Client: A glycine sits where one of the target's helices gives way to a short loop, just past a glutamate and a leucine. I'm looking at that site on a LysR family transcriptional regulator from Leuconostoc mesenteroides, with this sequence: MEIKQLEYFVTAHNCGSLSKAAAKLFTTQPNVSRVIKLFEQELGSPLFERTSKGLKLTAYGKSIYSYAKKF

My starting binder is this antibody Fv: VH: DVQLVESGGGLVQPGGSRKLSCAASGFTISSYTMHWVRQAPEMGLEWVAYIQRLLGLKYYGDTVKGRFTISRDNPKNTLFLQMTSLRSEDTAMYYCARGMVLKYISVNAMDYWGQGTSVTVSS VL: NIMLTQSPSSLAVSAGERVTMSCKSTQSLYFSSNGRYRLAWYQQKPGQSPKLLIYWASTRDSGVPDRFTGSGSGTDFTLTINSVQPEDLAVYYCHQHNLYSTFGGGTKLEIK

Here is the predicted structure of the unmutated complex.
């Protein structure tokens, strides 16, 4: 569970889009969104925010991304 | 049965150090976010720290950040609070508490508490 | 930092009366990831450790009597005891559990 949540989170950031991440992960965009929301509940804070330019890490998301790159 | 038993309190001089322990039974400590909460005499509750179940990330209240360290020993099923540079304001009953988990969803309201261990910082 | 203000600081009522106490947050406690408010209520009887009553603002923990009701949204939350019993003598604390936790200052309930 934890490895899948990390993989989905990292992929979503690297792709910049939940739809593109879903394609890369061979799954649906609603499933990627659901897995990321479960990860946020476990960690206790939102990891992404939506901007006019798309998907952007929160300050907390940046710290988790730095941690996740070591796995 | 879920139990949390704190130990390691006592009298300590200002500037001193103390390591508190919380022995957990009836559950695996690494499966839950674990907290320290303190209560000064005749005062309210103050959150001190937690260690997160998923990644083991540690978070501290502003009044203790830099002086206290939360840790756990998973094989011994024990939570710790290492306290250094103690001040009179740190005098309190120290509770360990378990963050709630419902069907693999962290809620982090504290559903089980120990009876506490008392720390007195006095000359 | 999110601060919680509880009011009143104390009150005394007769058994059987309805009691309402307030917890106000400096920021919304809404968590968009699950649609819940991250607010809990605890009861601390004299000489005892705190006991969880309510989580997610309005969900009673297992075994908590029906007379305890949590309500509210956004920044304003309420604990209601519909028919106070003598054993409800306690201090009641609200607690927000965002990334960093805070507690309110407590409301002391006495029974006349």
């Amino acid at each position: 569970m934890e490895i899948k949540q990390l993989e989905y989170f990292v992929t979503a950031h690297n792709c910049g889009s939940l739809s593109k991440a879903a394609a890369k992960l061979f799954t649906t965009q609603p499933n990627v969104s659901r897995v990321i929301k479960l990860f946020e509940q476990e960690l206790g804070s939102p990891l992404f925010e939506r901007t006019s330019k798309g998907l952007k890490l929160t300050a907390y998301g940046k710290s988790i991304y730095s941690y996740a790159k070591k796995f | 049965d879920v139990q949390l038993v704190e130990s390691g309190g006592g009298l300590v001089q200002p500037g001193g150090s103390r390591k508190l322990s919380c022995a957990a039974s009836g559950f695996t400590i690494s499966s839950y976010t674990m907290h320290w909460v303190r209560q000064a005499p005749e005062m309210g509750l103050e959150w001190v720290a937690y260690i997160q179940r998923l990644l083991g990330l540690k978070y501290y209240g502003d009044t203790v950040k830099g002086r206290f360290t939360i840790s756990r020993d998973n094989p011994k099923n024990t939570l710790f609070l290492q306290m250094t540079s103690l001040r009179s304001e740190d005098t309190a009953m120290y509770y360990c508490a378990r963050g709630m988990v419902l069907k693999y969803i962290s809620v982090n309201a504290m559903d089980y508490w120990g009876q506490g261990t008392s720390v007195t910082v006095s000359s | 930092n999110i601060m919680l203000t509880q009011s009143p600081s104390s009150l005394a009522v007769s058994a059987g009366e309805r009691v309402t106490m307030s917890c106000k947050s400096t920021q919304s406690l809404y968590f968009s990831s699950n649609g819940r408010y991250r607010l809990a209520w605890y009861q601390q009887k004299p000489g005892q450790s705190p006991k969880l009553l309510i989580y997610w603002a309005s969900t009673r923990d297992s075994g908590v009597p029906d007379r305890f009701t949590g309500s509210g949204s956004g920044t304003d939350f309420t604990l209601t005891i519909n028919s106070v019993q003598p054993e409800d003598l306690a201090v009641y604390y609200c607690h927000q559990h965002n990334l960093y936790s805070t507690f309110g200052g407590g409301t002391k309930l006495e029974i006349k």

Consultant: Every structure and outcome here is a computed prediction, with no laboratory measurement behind it. H: and L: mark the heavy and light chains, each numbered sequentially, and residues without a prefix are the target's. Each design is compared with the best so far, the reference.

Client: Which way does predicted affinity move with H: leucine 55 to glutamate and L: leucine 99 to isoleucine?

Consultant: Sharply downward. H:Leu55 in CDR-H2 rests against Leu43 and Tyr67, and L:Leu99 in CDR-L3 against Tyr60. The variant has no reliable placement. A charge on that hydrophobic patch is a plausible cause, though the two edits can't be separated.

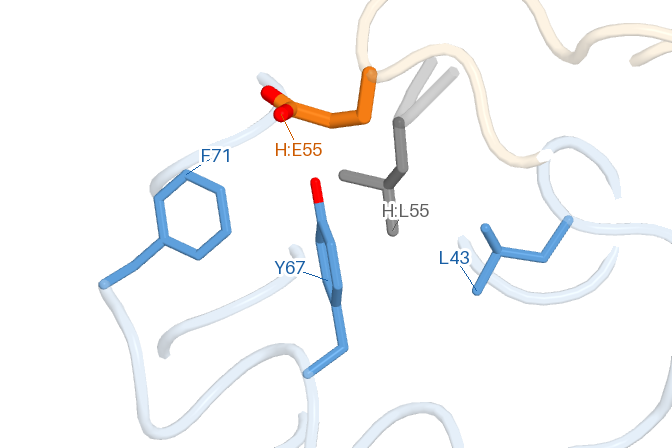
H: leucine 55 to glutamate, overlaid on the earlier pose near Leu43 and Tyr67, with the old side chain gray, the new one orange and target residues blue. In every panel, a dashed line is a polar contact in that particular model; the text counts only contacts that most of the models share.

Client: What's the verdict on H: glutamine 52 to arginine with L: serine 33 to aspartate?

Consultant: Very unfavourable, with much weaker predicted binding and no dependable pose. H:Gln52 only grazes Glu42, Leu43 and Tyr60, while L:Ser33 in CDR-L1 hydrogen-bonds to Glu40. Aspartate could repel that glutamate, and arginine may be too large for its space.

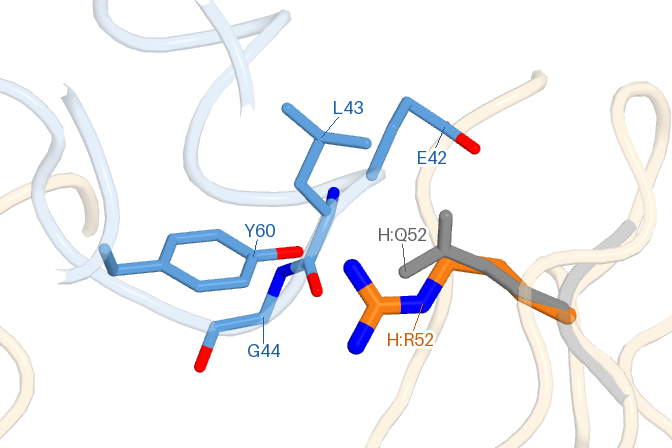
H: glutamine 52 to arginine, overlaid on the earlier pose near Glu42, Leu43 and Tyr60.

Client: Is the L: phenylalanine 31 to tyrosine variant a stronger or weaker binder than the reference?

Consultant: Weaker, by prediction. L:Phe31 lies across Glu40, Gln41, Gly44, Ser45 and Pro46, where the helix turns into the loop. Tyrosine leaves the pose uncertain, which suggests its added hydroxyl fits poorly there.

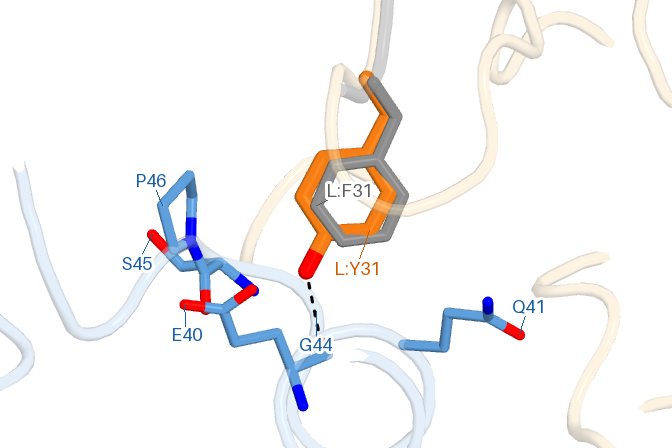
L: phenylalanine 31 to tyrosine, with Glu40, Gln41 and Gly44 to Pro46.

Client: Suppose H: serine 106 to isoleucine were present. Would this become a poorer binder?

Consultant: Yes, a poorer one in the model. H:Ser106 in CDR-H3 hydrogen-bonds to Glu42. Isoleucine instead sits against Glu42, Leu43 and Gly44 and makes a backbone hydrogen bond with Gln41. Meanwhile H:Arg53 loses its salt bridge to Glu42, and H:Leu54 leaves Glu2. The added bulk apparently fails to repay the lost polar contacts.

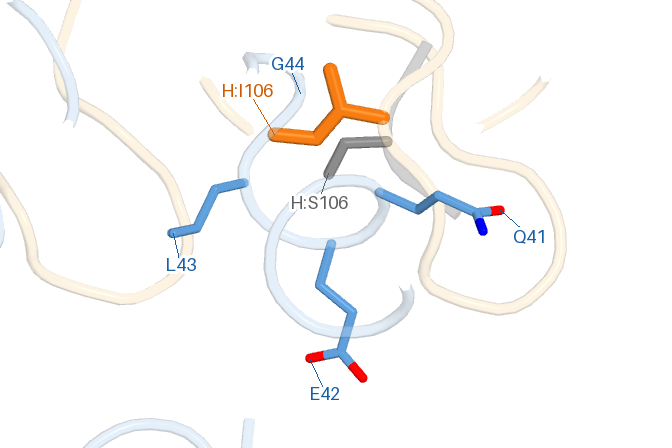
H: serine 106 to isoleucine beside Gln41 to Gly44, with the old binder overlaid on the new pose.

Client: Where does expected affinity go with H: arginine 53 to lysine and L: leucine 99 to valine?

Consultant: It stays about level. Lysine only brushes Glu42, without the salt bridge, while valine keeps the Tyr60 contact. H:Leu54 and H:Leu55 gain Met1 and H:Ser106 gains a backbone bond with Gln41, but the Glu2 contact and L:Arg38's bond to Gly44 go. These shifts may cancel, and the starting design remains the reference.

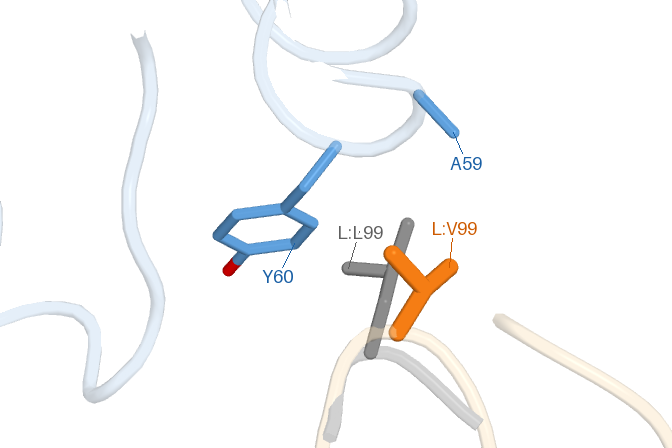
L: leucine 99 to valine beside Ala59 and Tyr60, with the old binder overlaid on the new pose.

Client: How do you judge L: phenylalanine 31 to proline?

Consultant: Very unfavourable: computed binding is far weaker, and no convincing pose emerges. Proline probably cannot reach across the turn from Glu40 to Pro46 as phenylalanine does, and its constrained backbone may reshape CDR-L1.

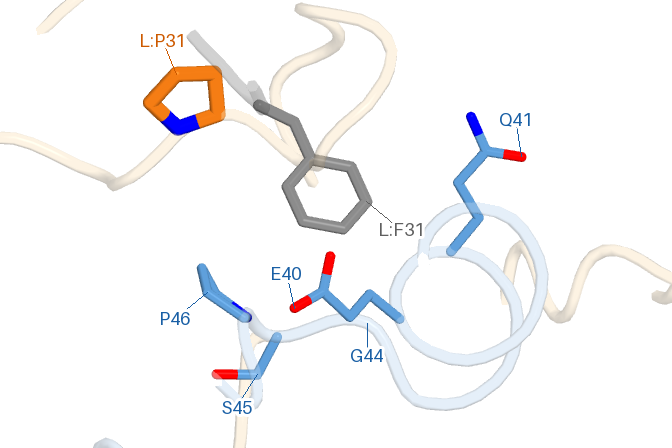
L: phenylalanine 31 to proline, with Glu40, Gln41 and Gly44 to Pro46.

Client: Is a design with H: tyrosine 59 to arginine and L: phenylalanine 31 to aspartate stronger or weaker than the reference?

Consultant: Much weaker, as modelled, and it can't be placed reliably. H:Tyr59 both touches and hydrogen-bonds to Tyr60, so two contacting rings go at once. Aspartate would also bring negative charge near Glu40. Either edit could be responsible.

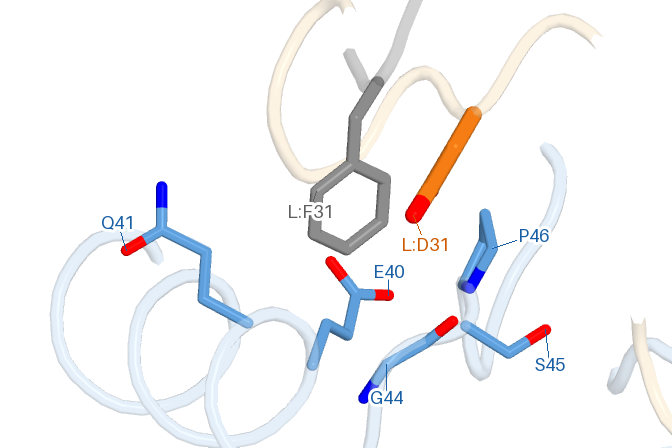
L: phenylalanine 31 to aspartate, with Glu40, Gln41 and Gly44 to Pro46.

Client: Suppose we had H: arginine 53 to isoleucine and L: phenylalanine 31 to tyrosine. Would binding be poorer?

Consultant: Yes, far poorer in the prediction, with no trustworthy pose. Isoleucine cannot form arginine's salt bridge to Glu42. The tyrosine alone costs less than this pair, so the isoleucine probably adds a penalty of its own.

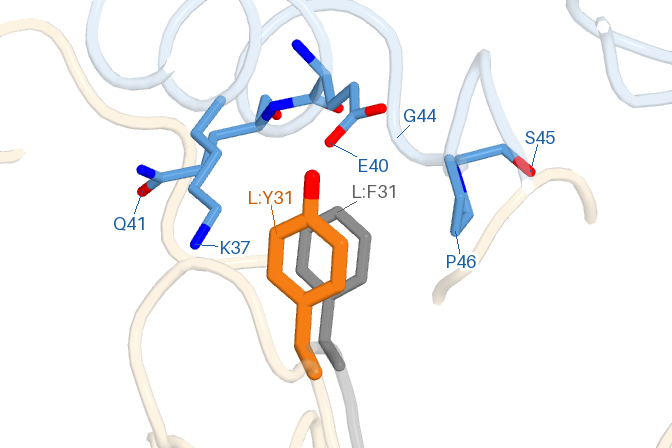
L: phenylalanine 31 to tyrosine, overlaid on the earlier pose near Lys37, Glu40, Gln41 and Pro46.

Client: Which direction does modelled affinity take with H: leucine 57 to tyrosine and L: serine 33 to asparagine?

Consultant: Steeply downward. H:Leu57 leans on Tyr67, and L:Ser33 bonds to Glu40. Both replacements are larger and might crowd those partners, but the pose is too uncertain to tell.

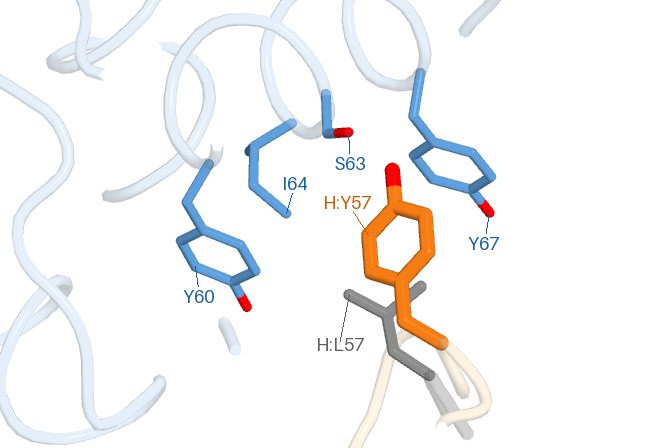
H: leucine 57 to tyrosine, with Tyr60, Ser63, Ile64 and Tyr67.

Client: What's the verdict on L: histidine 97 to methionine with L: asparagine 98 to glutamine?

Consultant: Favourable: predicted binding improves, and this becomes the reference. Position 97 has no steady target contact before or after, and position 98 goes from grazing Gly44 to grazing Ser45 and Tyr60. Elsewhere, H:Tyr59 gains a hydrogen bond to Ser63, H:Leu54 trades Glu2 for Met1, and H:Arg53 swaps its salt bridge for a bond to Glu42's backbone. L:Arg38 loses its bond to Gly44. These CDR-L3 edits may act indirectly, by reseating the binder.

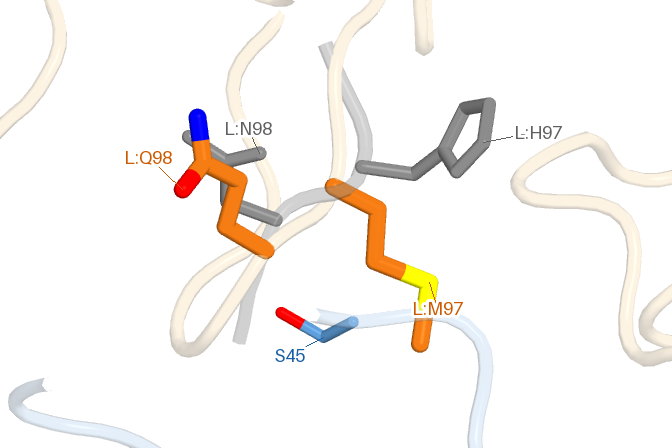
L: asparagine 98 to glutamine and L: histidine 97 to methionine, shown with Ser45 and the old binder overlaid on the new pose.

Client: Do H: leucine 55 to glutamine and L: serine 33 to glycine make a stronger or weaker binder than that reference?

Consultant: A far weaker one, by computation, with no settled pose. H:Leu55 now nestles against Ile64 and Tyr67, while L:Ser33 touches Lys37 and hydrogen-bonds to Glu40 and, through backbone, Gln41. Glutamine puts a polar group on a hydrophobic surface and glycine removes the hydroxyl, so both could hurt.

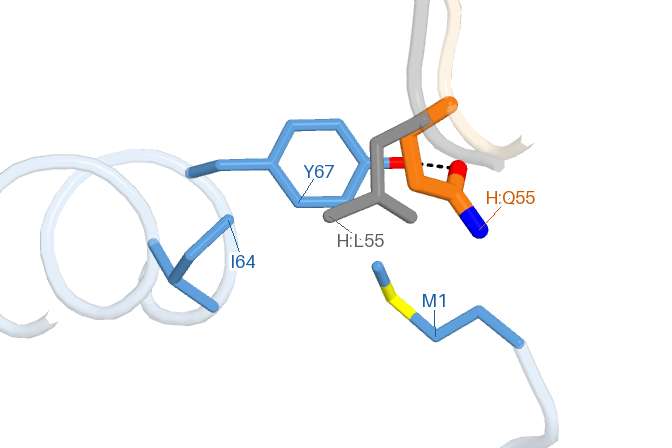
H: leucine 55 to glutamine, with Met1, Ile64 and Tyr67.

Client: Suppose H: leucine 54 to valine and H: lysine 103 to glycine were present. Would the binder be poorer?

Consultant: No, it is predicted to be better, and both edits enter the reference. Valine keeps leucine's contacts with Met1, Glu42 and Leu43. Position 103 has no steady contact either way, but neighbouring H:Tyr104 gains Leu38, while H:Ile105 leaves Gln41 and H:Arg53 loses its bond to Glu42's backbone. Glycine may let CDR-H3 settle differently, though neither edit is isolated.

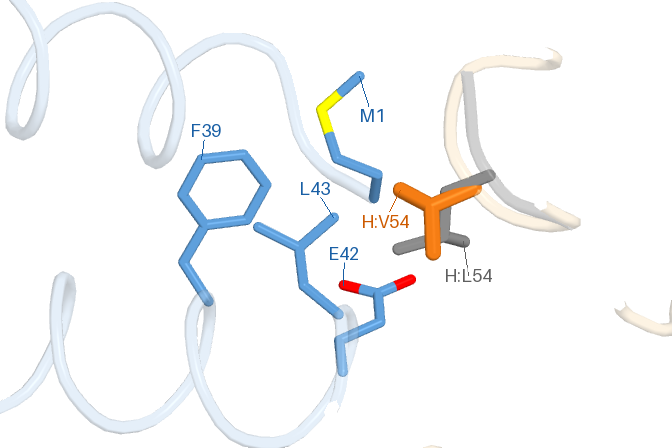
H: leucine 54 to valine, with Met1, Phe39, Glu42 and Leu43.

Client: Which way does computed affinity move with H: arginine 53 to tyrosine?

Consultant: Far downward. Both side chains only skim Glu42. H:Ile105 regains Gln41, H:Asn108 meets Gly44 and L:Ser33 loses Lys37, which hardly explains so large a drop. Since the design with lysine holds level, positive charge near Glu42 may matter even without a salt bridge.

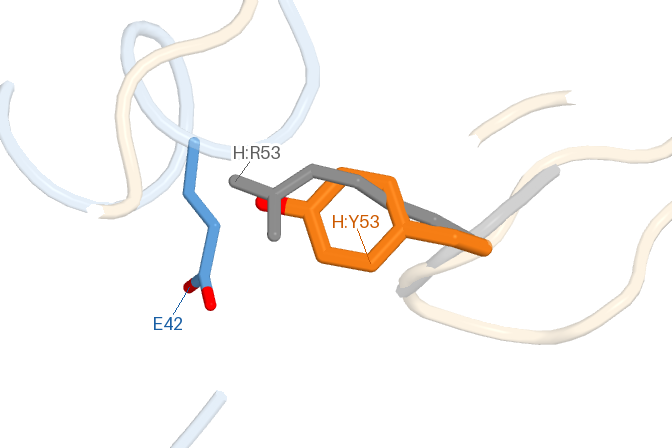
H: arginine 53 to tyrosine, with Glu42.

Client: What's your verdict on H: tyrosine 104 to asparagine with L: phenylalanine 31 to glutamine?

Consultant: Neutral. Predicted binding is about unchanged, so the reference stands. Asparagine keeps Glu42 but loses Leu38. Glutamine covers less of the turn, yet retains Ser45 and Pro46 and hydrogen-bonds to Glu40's backbone. L:Ser33 loses its bond to Glu40 and L:Arg38 its bond to Ser45, while H:Arg53 bonds to Glu42's backbone and L:Gln98 to Ser45. New polar contacts seem to offset the losses, so a ring at L:31 is not essential here.

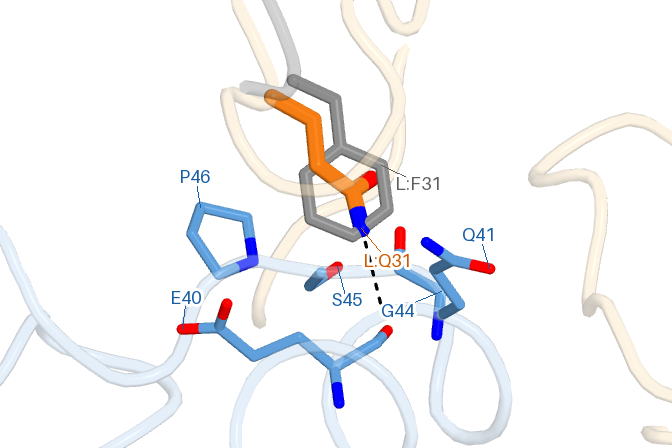
L: phenylalanine 31 to glutamine, with Glu40, Ser45 and Pro46.

Client: Is the variant with H: valine 54 to lysine and L: phenylalanine 31 to valine stronger or weaker?

Consultant: Weaker, in the prediction. Lysine trades Met1 for Glu2 and forms a salt bridge with Glu42, and H:Arg53 and H:Tyr104 gain hydrogen bonds. But valine reaches only Pro46, L:Ser33 loses Lys37 and its bond to Glu40, and L:Asn34 leaves Gln41. The loosening of CDR-L1 plausibly outweighs the gains.

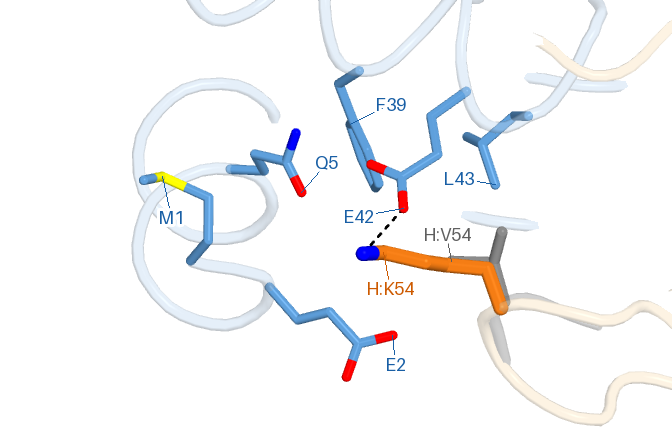
H: valine 54 to lysine, with Met1, Glu2, Glu42 and Leu43.

Client: Suppose the edits were H: arginine 53 to isoleucine and L: serine 32 to asparagine. Would we have a poorer binder?

Consultant: Yes, much poorer as modelled, and without a reliable pose. H:Arg53 only skims Glu42 and L:Ser32 has no steady contact, so direct contacts explain little. Losing the positive charge fits the earlier results, though the asparagine may contribute.

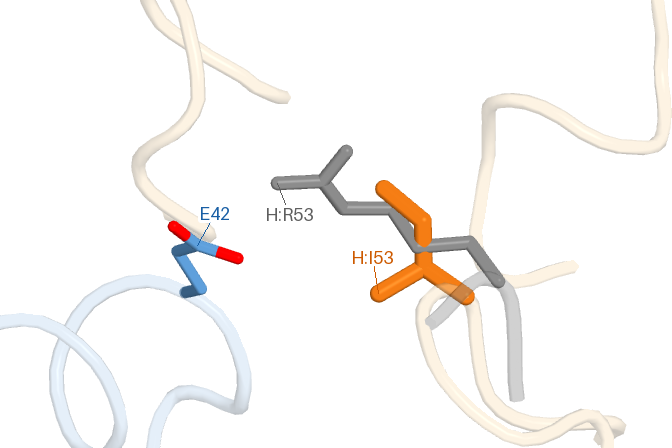
H: arginine 53 to isoleucine, with Glu42.

Client: Which direction does predicted affinity move with L: arginine 38 to leucine?

Consultant: Upward, making this the reference. The arginine, in CDR-L1, hydrogen-bonds to Ser45 and touches Pro46, whereas leucine only brushes Gly44 and Pro46. However, H:Asn108 now lies against Gly44 and bonds to Ser45, and L:Gln98 adds a backbone bond to Ser45. The shorter side chain may let both CDR3 loops close in.

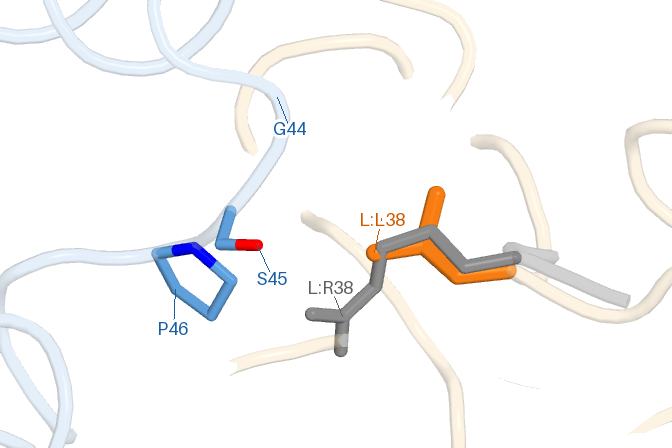
L: arginine 38 to leucine, with Gly44, Ser45 and Pro46.

Client: Which design is best overall?

Consultant: That one, with a confidently modelled interface and far better predicted binding than the start. It carries H:Val54, H:Gly103, L:Leu38, L:Met97 and L:Gln98, and reads: VH: DVQLVESGGGLVQPGGSRKLSCAASGFTISSYTMHWVRQAPEMGLEWVAYIQRVLGLKYYGDTVKGRFTISRDNPKNTLFLQMTSLRSEDTAMYYCARGMVLGYISVNAMDYWGQGTSVTVSS VL: NIMLTQSPSSLAVSAGERVTMSCKSTQSLYFSSNGRYLLAWYQQKPGQSPKLLIYWASTRDSGVPDRFTGSGSGTDFTLTINSVQPEDLAVYYCHQMQLYSTFGGGTKLEIK

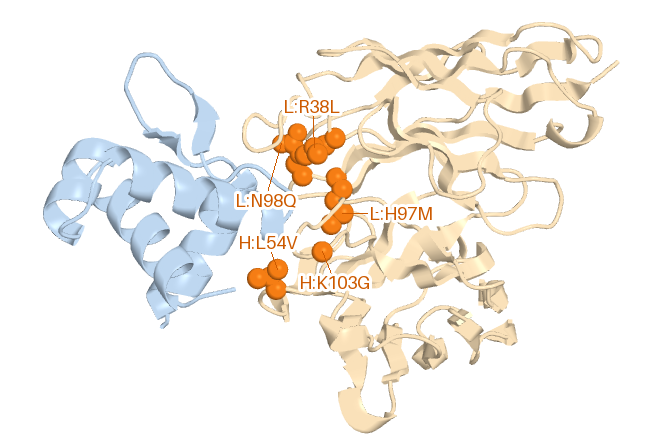
The final complex, with the target pale blue, the binder pale orange and side chains that differ from the start as orange spheres.

Client: So what does this target want from a binder?

Consultant: Along the target's Ala59 to Tyr67 helix, the predictions favour leucines at H:55 and H:57, tyrosine at H:59 and an aliphatic residue at L:99, although those positions change only in paired edits. Around Glu42 they favour a compact hydrophobic residue at H:54, serine at H:106 and a long, positive side chain at H:53.

For the turn from Glu40 to Pro46, they favour phenylalanine at L:31, with glutamine tolerated in one pairing, and serine at L:33. Leucine is preferred to arginine at L:38, with H:Asn108 and L:Gln98 supplying the hydrogen bonds to Ser45.

They argue against tyrosine or proline at L:31, tyrosine or isoleucine at H:53 and isoleucine at H:106. Less certainly, they also disfavour polar residues at H:55 and acidic ones facing Glu40.